# Fitting a minibinder to a helix and loop of a ricin B lectin domain protein

The site on this target, a ricin B lectin domain-containing protein from Pseudomonadota, posed a mixed chemical problem. A helix near the C-terminus displayed leucine, methionine and phenylalanine among polar and charged residues, and beside it lay a largely polar loop leading into a tyrosine. A binder had to cover the greasy side chains while accommodating the polar groups around them.

Target sequence: MGQYVIEFKQNPDFVLGVDDQKEGAKVVLREKDSTVYRHALWDLNSDSGAITLNSSAGNLAIGSDRLDPQAQLSLKVYNPTDEKQRWELLKKPGFILSNGDNRLCIDNDARGTSTGNRIWLFQFNGSPAQQWNFVSLSNRLMSTFQEAAE

Starting minibinder, 74 residues: DYTDLELADFFIEILEDNKITASDLANMTPDEFDELIAAAGDFDESSKRLLRRWHQAAKTSPKFFKFLENVLDN

Structure prediction before any mutation:
């Protein structure tokens, strides 16, 4: 299990985040340097495929109400038997496929680069809108502190 | 001997354990910061120099200050 910031690959100034640490909070794009880590730090459980908000201590997971294109992603109460909260990261590196339907993935609506941009399920098409980098907290700390000491 | 990453982790841990905000840190004098790190551990001189650089960066770098605010969010 590791702690990650999930960057939008096309523009790493933006990350997956939430506005609130509650069930039902929408997963949206957020500006990396303006977002508190309680809203943008994720734990990845490789055994379950869950992506949980670190500040929720495993209680709130990224999921959807349905496995369909254009379904909004939001924080759900963690339920490891719910396939709508399980993600497949290995079949297509750089993409976050729904484990419940691998034809769907996490997508940044219209490749928007603004805080609050909609993050949803969409048909996999391999475009930049669907590509993400998982950056470990350790790597983020190292690079930031090294830069600060220069 | 600590790696830079280990020292960065200690820097954050010391602040969190003592409930010190980014603003509190930026307002801390060098002598107050030295007392803080002396109480937290027995660091060698090269480690202390790096910790002090990060304290100074919290005062002089808006980017680093904002990063600390975001990480320490309490």
């Amino acid at each position: 299990m590791g702690q990650y910031v999930i960057e939008f690959k096309q523009n790493p100034d933006f990350v997956l985040g939430v506005d609130d640490q509650k069930e039902g909070a929408k997963v949206v794009l957020r500006e990396k340097d303006s977002t508190v880590y309680r809203h943008a730090l994720w734990d990845l459980n490789s055994d379950s495929g869950a992506i949980t908000l670190n500040s929720s201590a495993g209680n709130l997971a990224i999921g959807s109400d349905r496995l369909d294109p254009q379904a909004q992603l939001s924080l759900k109460v963690y339920n490891p038997t719910d396939e709508k909260q399980r993600w497949e990261l290995l079949k297509k590196p750089g993409f976050i496929l729904s484990n419940g339907d691998n034809r769907l993935c996490i997508d940044n609506d219209a490749r928007g680069t603004s805080t609050g941009n909609r993050i949803w399920l969409f048909q996999f098409n391999g475009s930049p809108a669907q590509q993400w980098n998982f950056v470990s907290l350790s790597n983020r700390l190292m690079s930031t502190f090294q830069e600060a000491a220069e | 001997d600590y790696t830079d990453l280990e020292l960065a982790d200690f820097f954050i841990e010391i602040l969190e354990d003592n409930k010190i905000t980014a603003s509190d840190l930026a307002n801390m004098t060098p002598d107050e910061f030295d007392e803080l790190i002396a109480a937290a551990g027995d660091f060698d001189e090269s480690s202390k120099r790096l910790l002090r650089r990060w304290h100074q960066a919290a005062k002089t770098s808006p980017k680093f200050f904002k990063f600390l605010e975001n990480v320490l969010d309490n």

All structures and binding outcomes here were computed, and none was measured.

In the starting model, binder helix 1 lay against target S138, M142 and F145, and helix 4 met target F145, A148 and A149. Binder helix 5 spanned the target helix and the stretch from D33 to Y37. Each design was made from the incumbent, the best design up to that point, and compared with it.

## 1. K63R and N70M

With K63R and N70M, both in binder helix 5, predicted binding moved downward. R63 kept the salt bridge that lysine had made with target E147. M70 kept the backbone hydrogen bond and packing with target Y37, but lost asparagine's hydrogen bond to the D33 backbone and its contacts with T35 and V36. The looser hold on the loop was the likelier cause, although neither change was tested alone. Both were discarded.

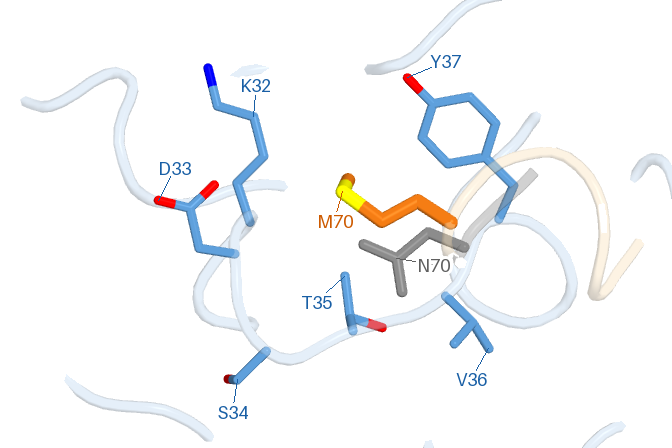
N70M beside target K32 through Y37, with the old side chain in gray, the new one in orange and target residues in blue. The close-ups each come from a single predicted structure, whose polar contacts are dashed; the discussion ignores those that don't recur across predictions.

## 2. W54Y and D73F

Once W54Y and D73F were made, the modeled interaction weakened. In helix 4, W54 had touched target F145 and A149 and hydrogen-bonded to the F145 backbone. Y54 lay against L141 and F145 without that bond. In the binder's tail, D73 had touched target V36, whereas F73 found no lasting partner.

Binder A8 gained contact with target M142 and binder D9 a hydrogen bond to S138, but binder N70 lost its hold on D33, T35 and V36. The cost could not be assigned to either change, and neither was kept.

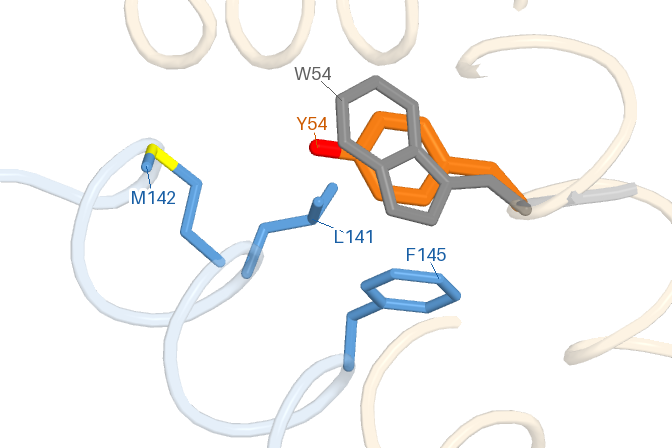
W54Y with target L141, M142 and F145, the old binder overlaid on the new pose.

## 3. I12V

For I12V, in helix 1, computed binding was worse than the incumbent's. Isoleucine had rested against target F145, while valine, one carbon smaller, only grazed L137 and L141. Binder N70 also lost contact with target V36. The position appeared to need isoleucine's reach, and I12 stayed.

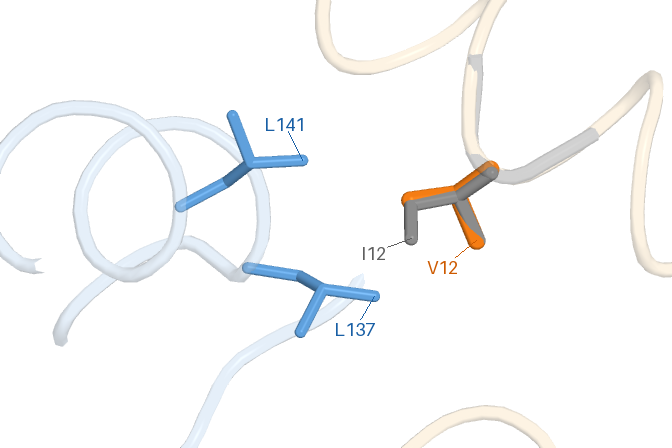
I12V with target L137 and L141, the old binder overlaid on the new pose.

## 4. W54F

The modeled complex suggested that W54F left binding about the same. Phenylalanine could not donate the hydrogen bond to the target F145 backbone and no longer reached A149, but it covered L141, M142 and F145. Binder A8 picked up target M142, and binder L50 picked up F145. The added nonpolar packing may have offset the lost bond. With no advantage shown, W54 remained.

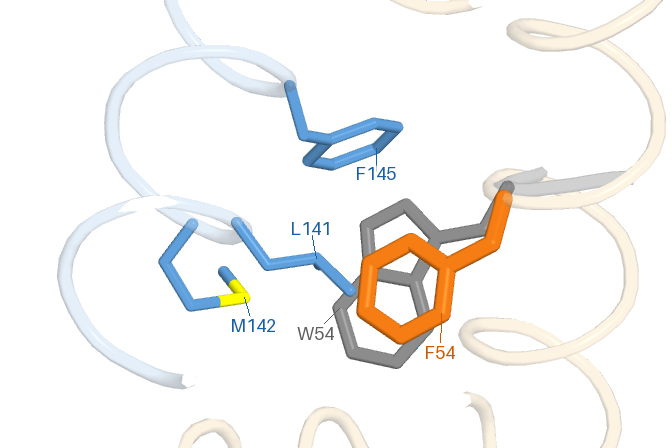
W54F with target L141, M142 and F145, the old binder overlaid on the new pose.

## 5. N70L

According to the model, binding after N70L moved upward. Leucine gave up the hydrogen bond to the target D33 backbone, yet nestled against D33, T35, V36 and Y37 and retained the backbone pairing with Y37. Binder R53 also reached target A149.

Leucine resembles asparagine in size and branching but is cheaper to remove from water. That shape may explain why it kept the loop contacts that the longer, unbranched methionine had lost. This design became the incumbent.

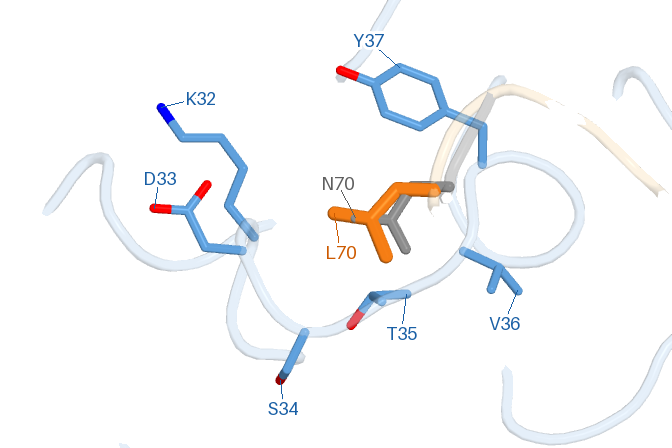
N70L beside target K32, D33, S34, T35, V36 and Y37.

## 6. L70W

Once L70W was introduced, the predicted interaction was severely undermined. Leucine had fitted along the target loop, but with tryptophan the binder could not be placed reliably, so there were no new contacts to interpret. The indole was plausibly too large for a spot where the two backbones came within hydrogen-bonding distance. L70 was retained.

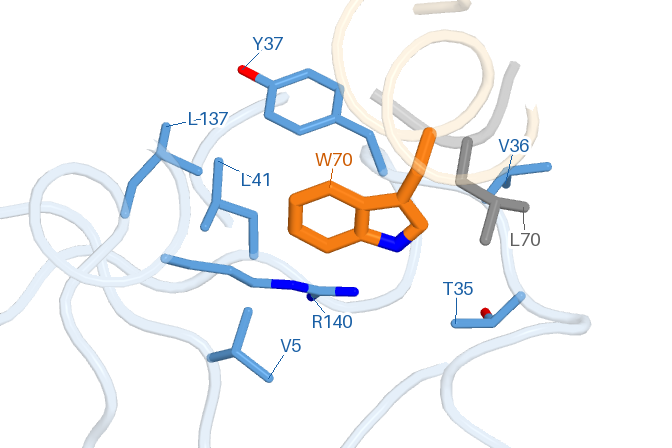
L70W with target V5, T35, V36, Y37, L41, L137 and R140.

## 7. A8G and A57F

For A8G with A57F, computed binding was better than the incumbent's. In helix 4, A57 had touched only target A148, whereas F57 spread across F145, A148 and A149. In helix 1, A8 had met target F145, while G8 merely brushed S138 and L141.

The neighbors changed partners too. Binder F11 and I12 left target F145 for L141 and L137, respectively, binder L5 gained N139, and binder R53 lost A149. The new ring seemed to take over the covering of F145 from helix 1, though this design alone could not apportion credit. Both changes were carried forward.

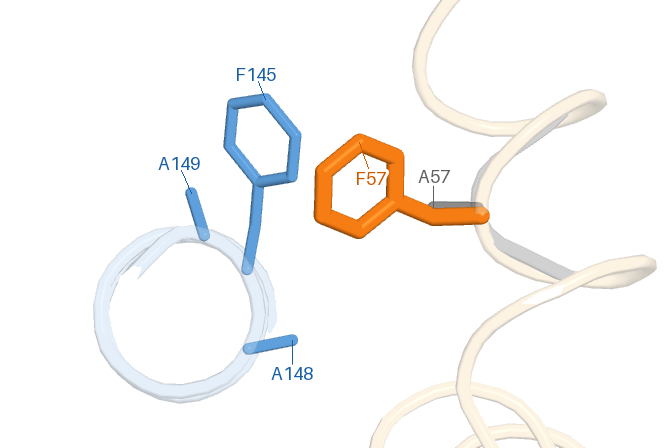
A57F with target F145, A148 and A149, the old binder overlaid on the new pose.

## 8. G8K

The model indicated that G8K loosened binding greatly. Where glycine had hardly reached the target, lysine lay against L141, M142 and F145. Binder F11 switched from target L141 back to F145, L5 traded N139 for M142, D4 lost M142, and F64 gained A148. Lodging a long, charged side chain among nonpolar ones probably disturbed the fit and carried a desolvation cost. The change was dropped.

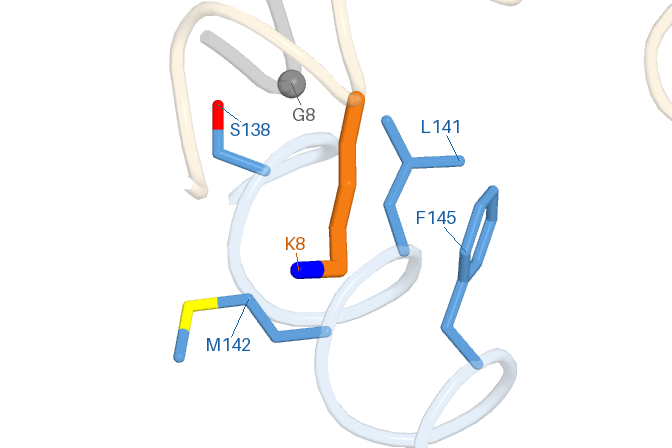
G8K with target S138, L141, M142 and F145.

## 9. G8A

After G8A, which restored the starting residue, predicted binding rose. The methyl group turned glycine's glancing approach to target S138 and L141 into real packing, and binder L5 gained target M142. Alanine also favors a helix more than glycine does, which may have helped.

This design became the incumbent. It differed from design 5 only by A57F, which pointed to phenylalanine as the source of the gain in design 7.

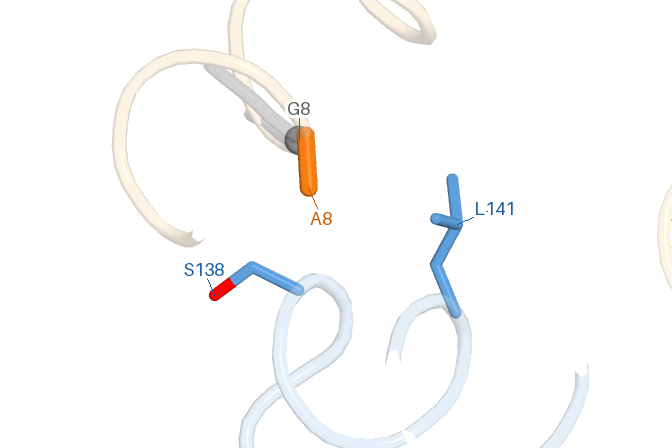
G8A with target S138 and L141.

## 10. F67G

Once F67G was made in helix 5, the modeled interaction was much weaker. F67 had bridged the two parts of the site, touching target Y37 on one side and R140, L141 and T144 on the other. With glycine, no dependable arrangement of the complex emerged. Removing the ring presumably left a cavity and may also have destabilized the binder helix. F67 stayed.

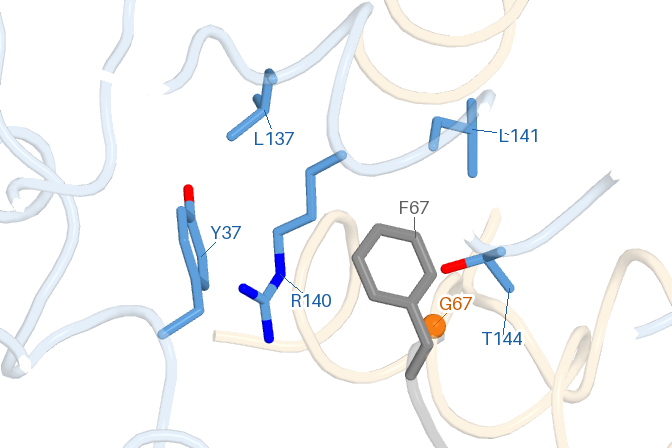
F67G with target Y37, L137, R140, L141 and T144.

## 11. L5T and F67T

For L5T with F67T, computed binding was far poorer than the incumbent's. In helix 1, L5 had lain against target S138, N139 and M142, while F67 had joined Y37 to the target helix. The new complex was too uncertain to assign contacts to either threonine. Both changes put a smaller, more polar residue in place of a hydrophobic one, so either could have contributed. Neither was kept.

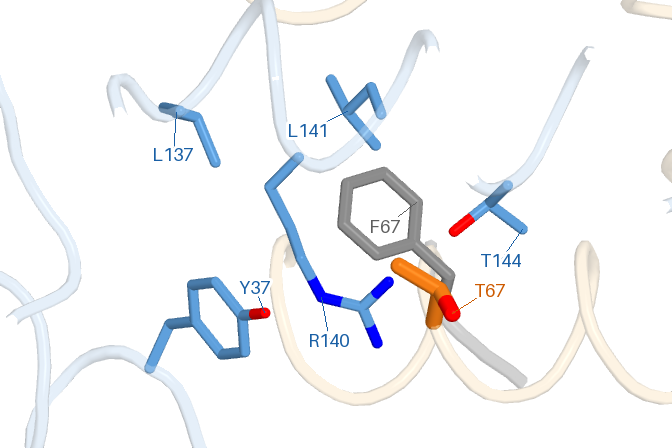
F67T with target Y37, L137, R140, L141 and T144.

## 12. L70Y

The prediction was that L70Y loosened binding sharply. In the incumbent, leucine touched target D33, S34, V36 and Y37, but tyrosine left the binder's placement unresolved. Together with the tryptophan result, this suggested that the space beside the loop could not take a large aromatic ring. L70 remained.

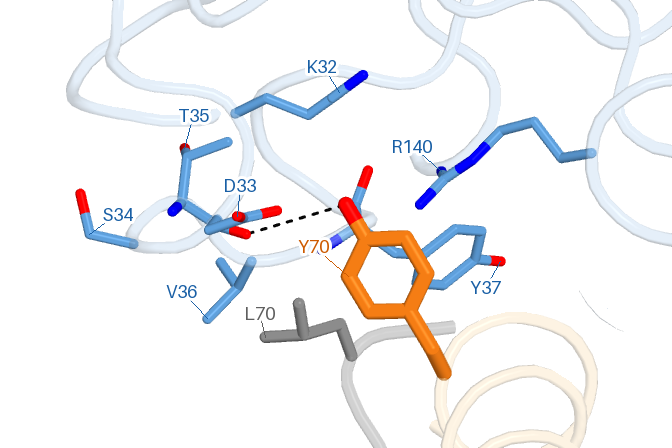
L70Y with target K32 through Y37 and R140.

## 13. F57Q

Per the model, binding after F57Q moved steeply downward. Glutamine touched only target A148, giving up phenylalanine's contacts with F145 and A149, and the binder shifted on the target. Binder A8, F11 and I12 returned to target F145, as at the start, while A8 lost S138 and L141 and L5 lost N139. Like alanine, flexible and polar glutamine apparently could not supply the broad nonpolar face that F145 favored. F57 was kept.

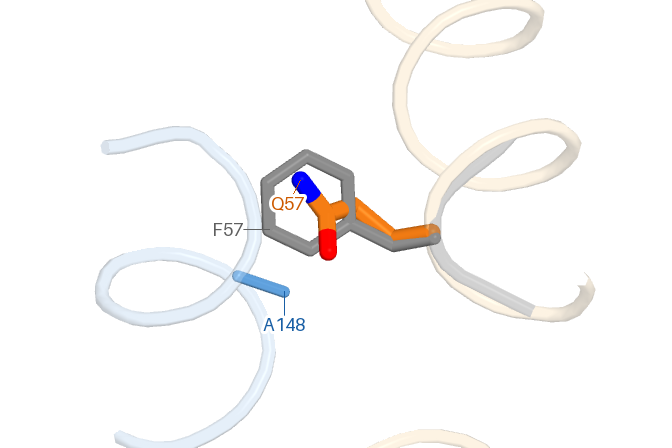
F57Q with target A148, the old binder overlaid on the new pose.

## 14. L50F

With L50F in helix 4, the predicted interaction was heavily undermined. Leucine had touched target F145, and phenylalanine reached M142 as well. Binder A8 gained target M142 and binder L70 gained T35, but I12 lost target L137 and D73 lost its backbone hydrogen bond to target R38. These trades did not readily explain so large a drop, though crowding by the ring was one possibility. L50 stayed.

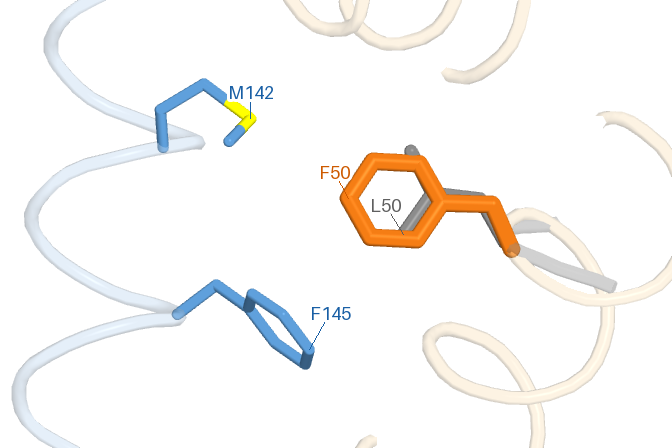
L50F with target M142 and F145.

## 15. A8V

For A8V, computed binding fell far below the incumbent's. Alanine had fitted against target S138 and L141, whereas valine met L141, M142 and F145. Binder F11 and F67 gained target F145 and binder F64 gained A148, but binder L5, F11 and I12 lost N139, L141 and L137, respectively.

Much of this echoed G8K, so bulk without charge seemed enough to upset the packing of helix 1. Valine's weaker helix preference may have added to the cost. A8 was retained.

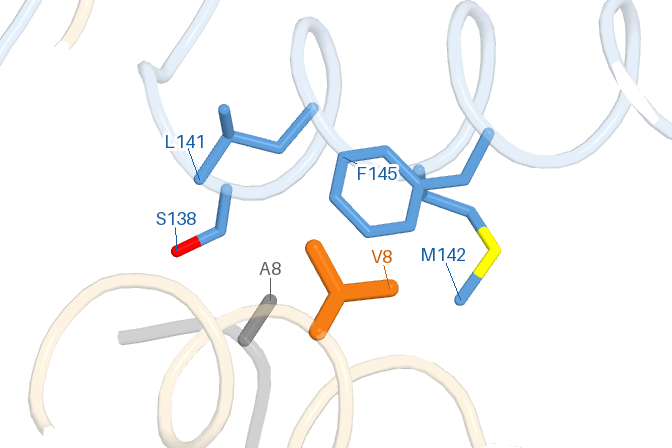
A8V with target S138, L141, M142 and F145.

## 16. F67D

The modeling suggested that F67D loosened binding drastically, and it yielded no trustworthy geometry for the complex. Aspartate might in principle have paired with target R140, but it removed the ring that had covered Y37 and L141 and put a charge in its place. As with glycine and threonine, loss of the large hydrophobic side chain was a plausible cause. The incumbent stood.

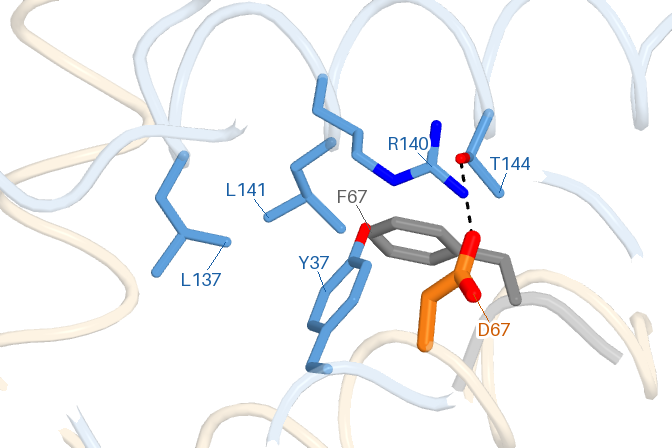
F67D with target Y37, L137, R140, L141 and T144.

## 17. F11W

After F11W, in helix 1, predicted binding declined. Tryptophan rested on target L141 as phenylalanine had, without adding a partner, while binder F64 lost its own contact with L141. The larger ring may have displaced a useful neighbor. F11 was kept.

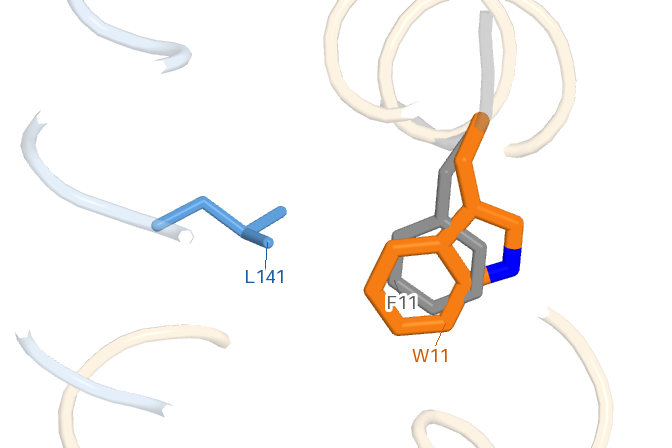
F11W with target L141.

## The resulting design and the target's preferences

Design 9 was the best overall. It differed from the start only by A57F and N70L, was predicted to bind far better, and had a confidently modeled interface.

Final sequence: DYTDLELADFFIEILEDNKITASDLANMTPDEFDELIAAAGDFDESSKRLLRRWHQFAKTSPKFFKFLELVLDN

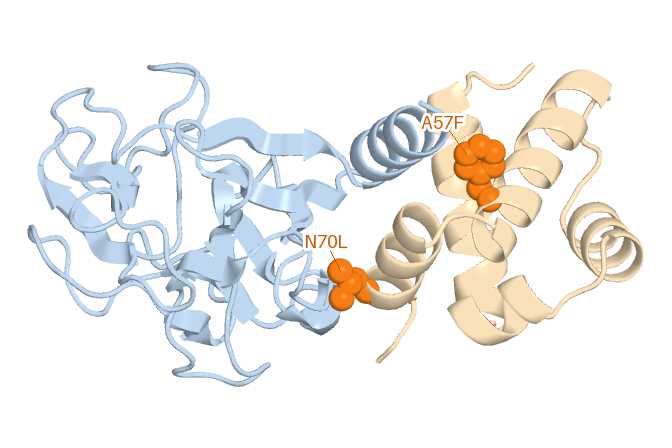
The whole final complex, with the target in pale blue, the binder in pale orange and the side chains changed by A57F and N70L as orange spheres.

The predictions favored a closely fitted hydrophobic surface across both parts of the site. At binder position 57, they favored an aromatic ring covering target F145, A148 and A149. At position 67, they favored phenylalanine bridging target Y37 and the helix around L141. At position 70, a medium-sized, branched leucine suited the target loop while preserving the backbone hydrogen bond to Y37.

Around these positions, size mattered. The preferred binder residues were a small alanine at 8 against target S138 and L141, phenylalanine at 11 and isoleucine at 12 near L141, and leucine at 50 against F145. Tryptophan and phenylalanine served about equally at 54 when compared in the starting design. Binder L5, F64 and the K63 salt bridge to target E147 also belonged to the interface, but their contributions were not isolated.

The predictions disfavored small or polar residues at 57 and 67, large aromatics at 70, bulkier replacements at 8, 11 and 50, and trimming of A8 or I12. Several of the poorest designs had a new side chain that touched more of the target, so extra contact appeared worthwhile only when the surrounding packing could accommodate it.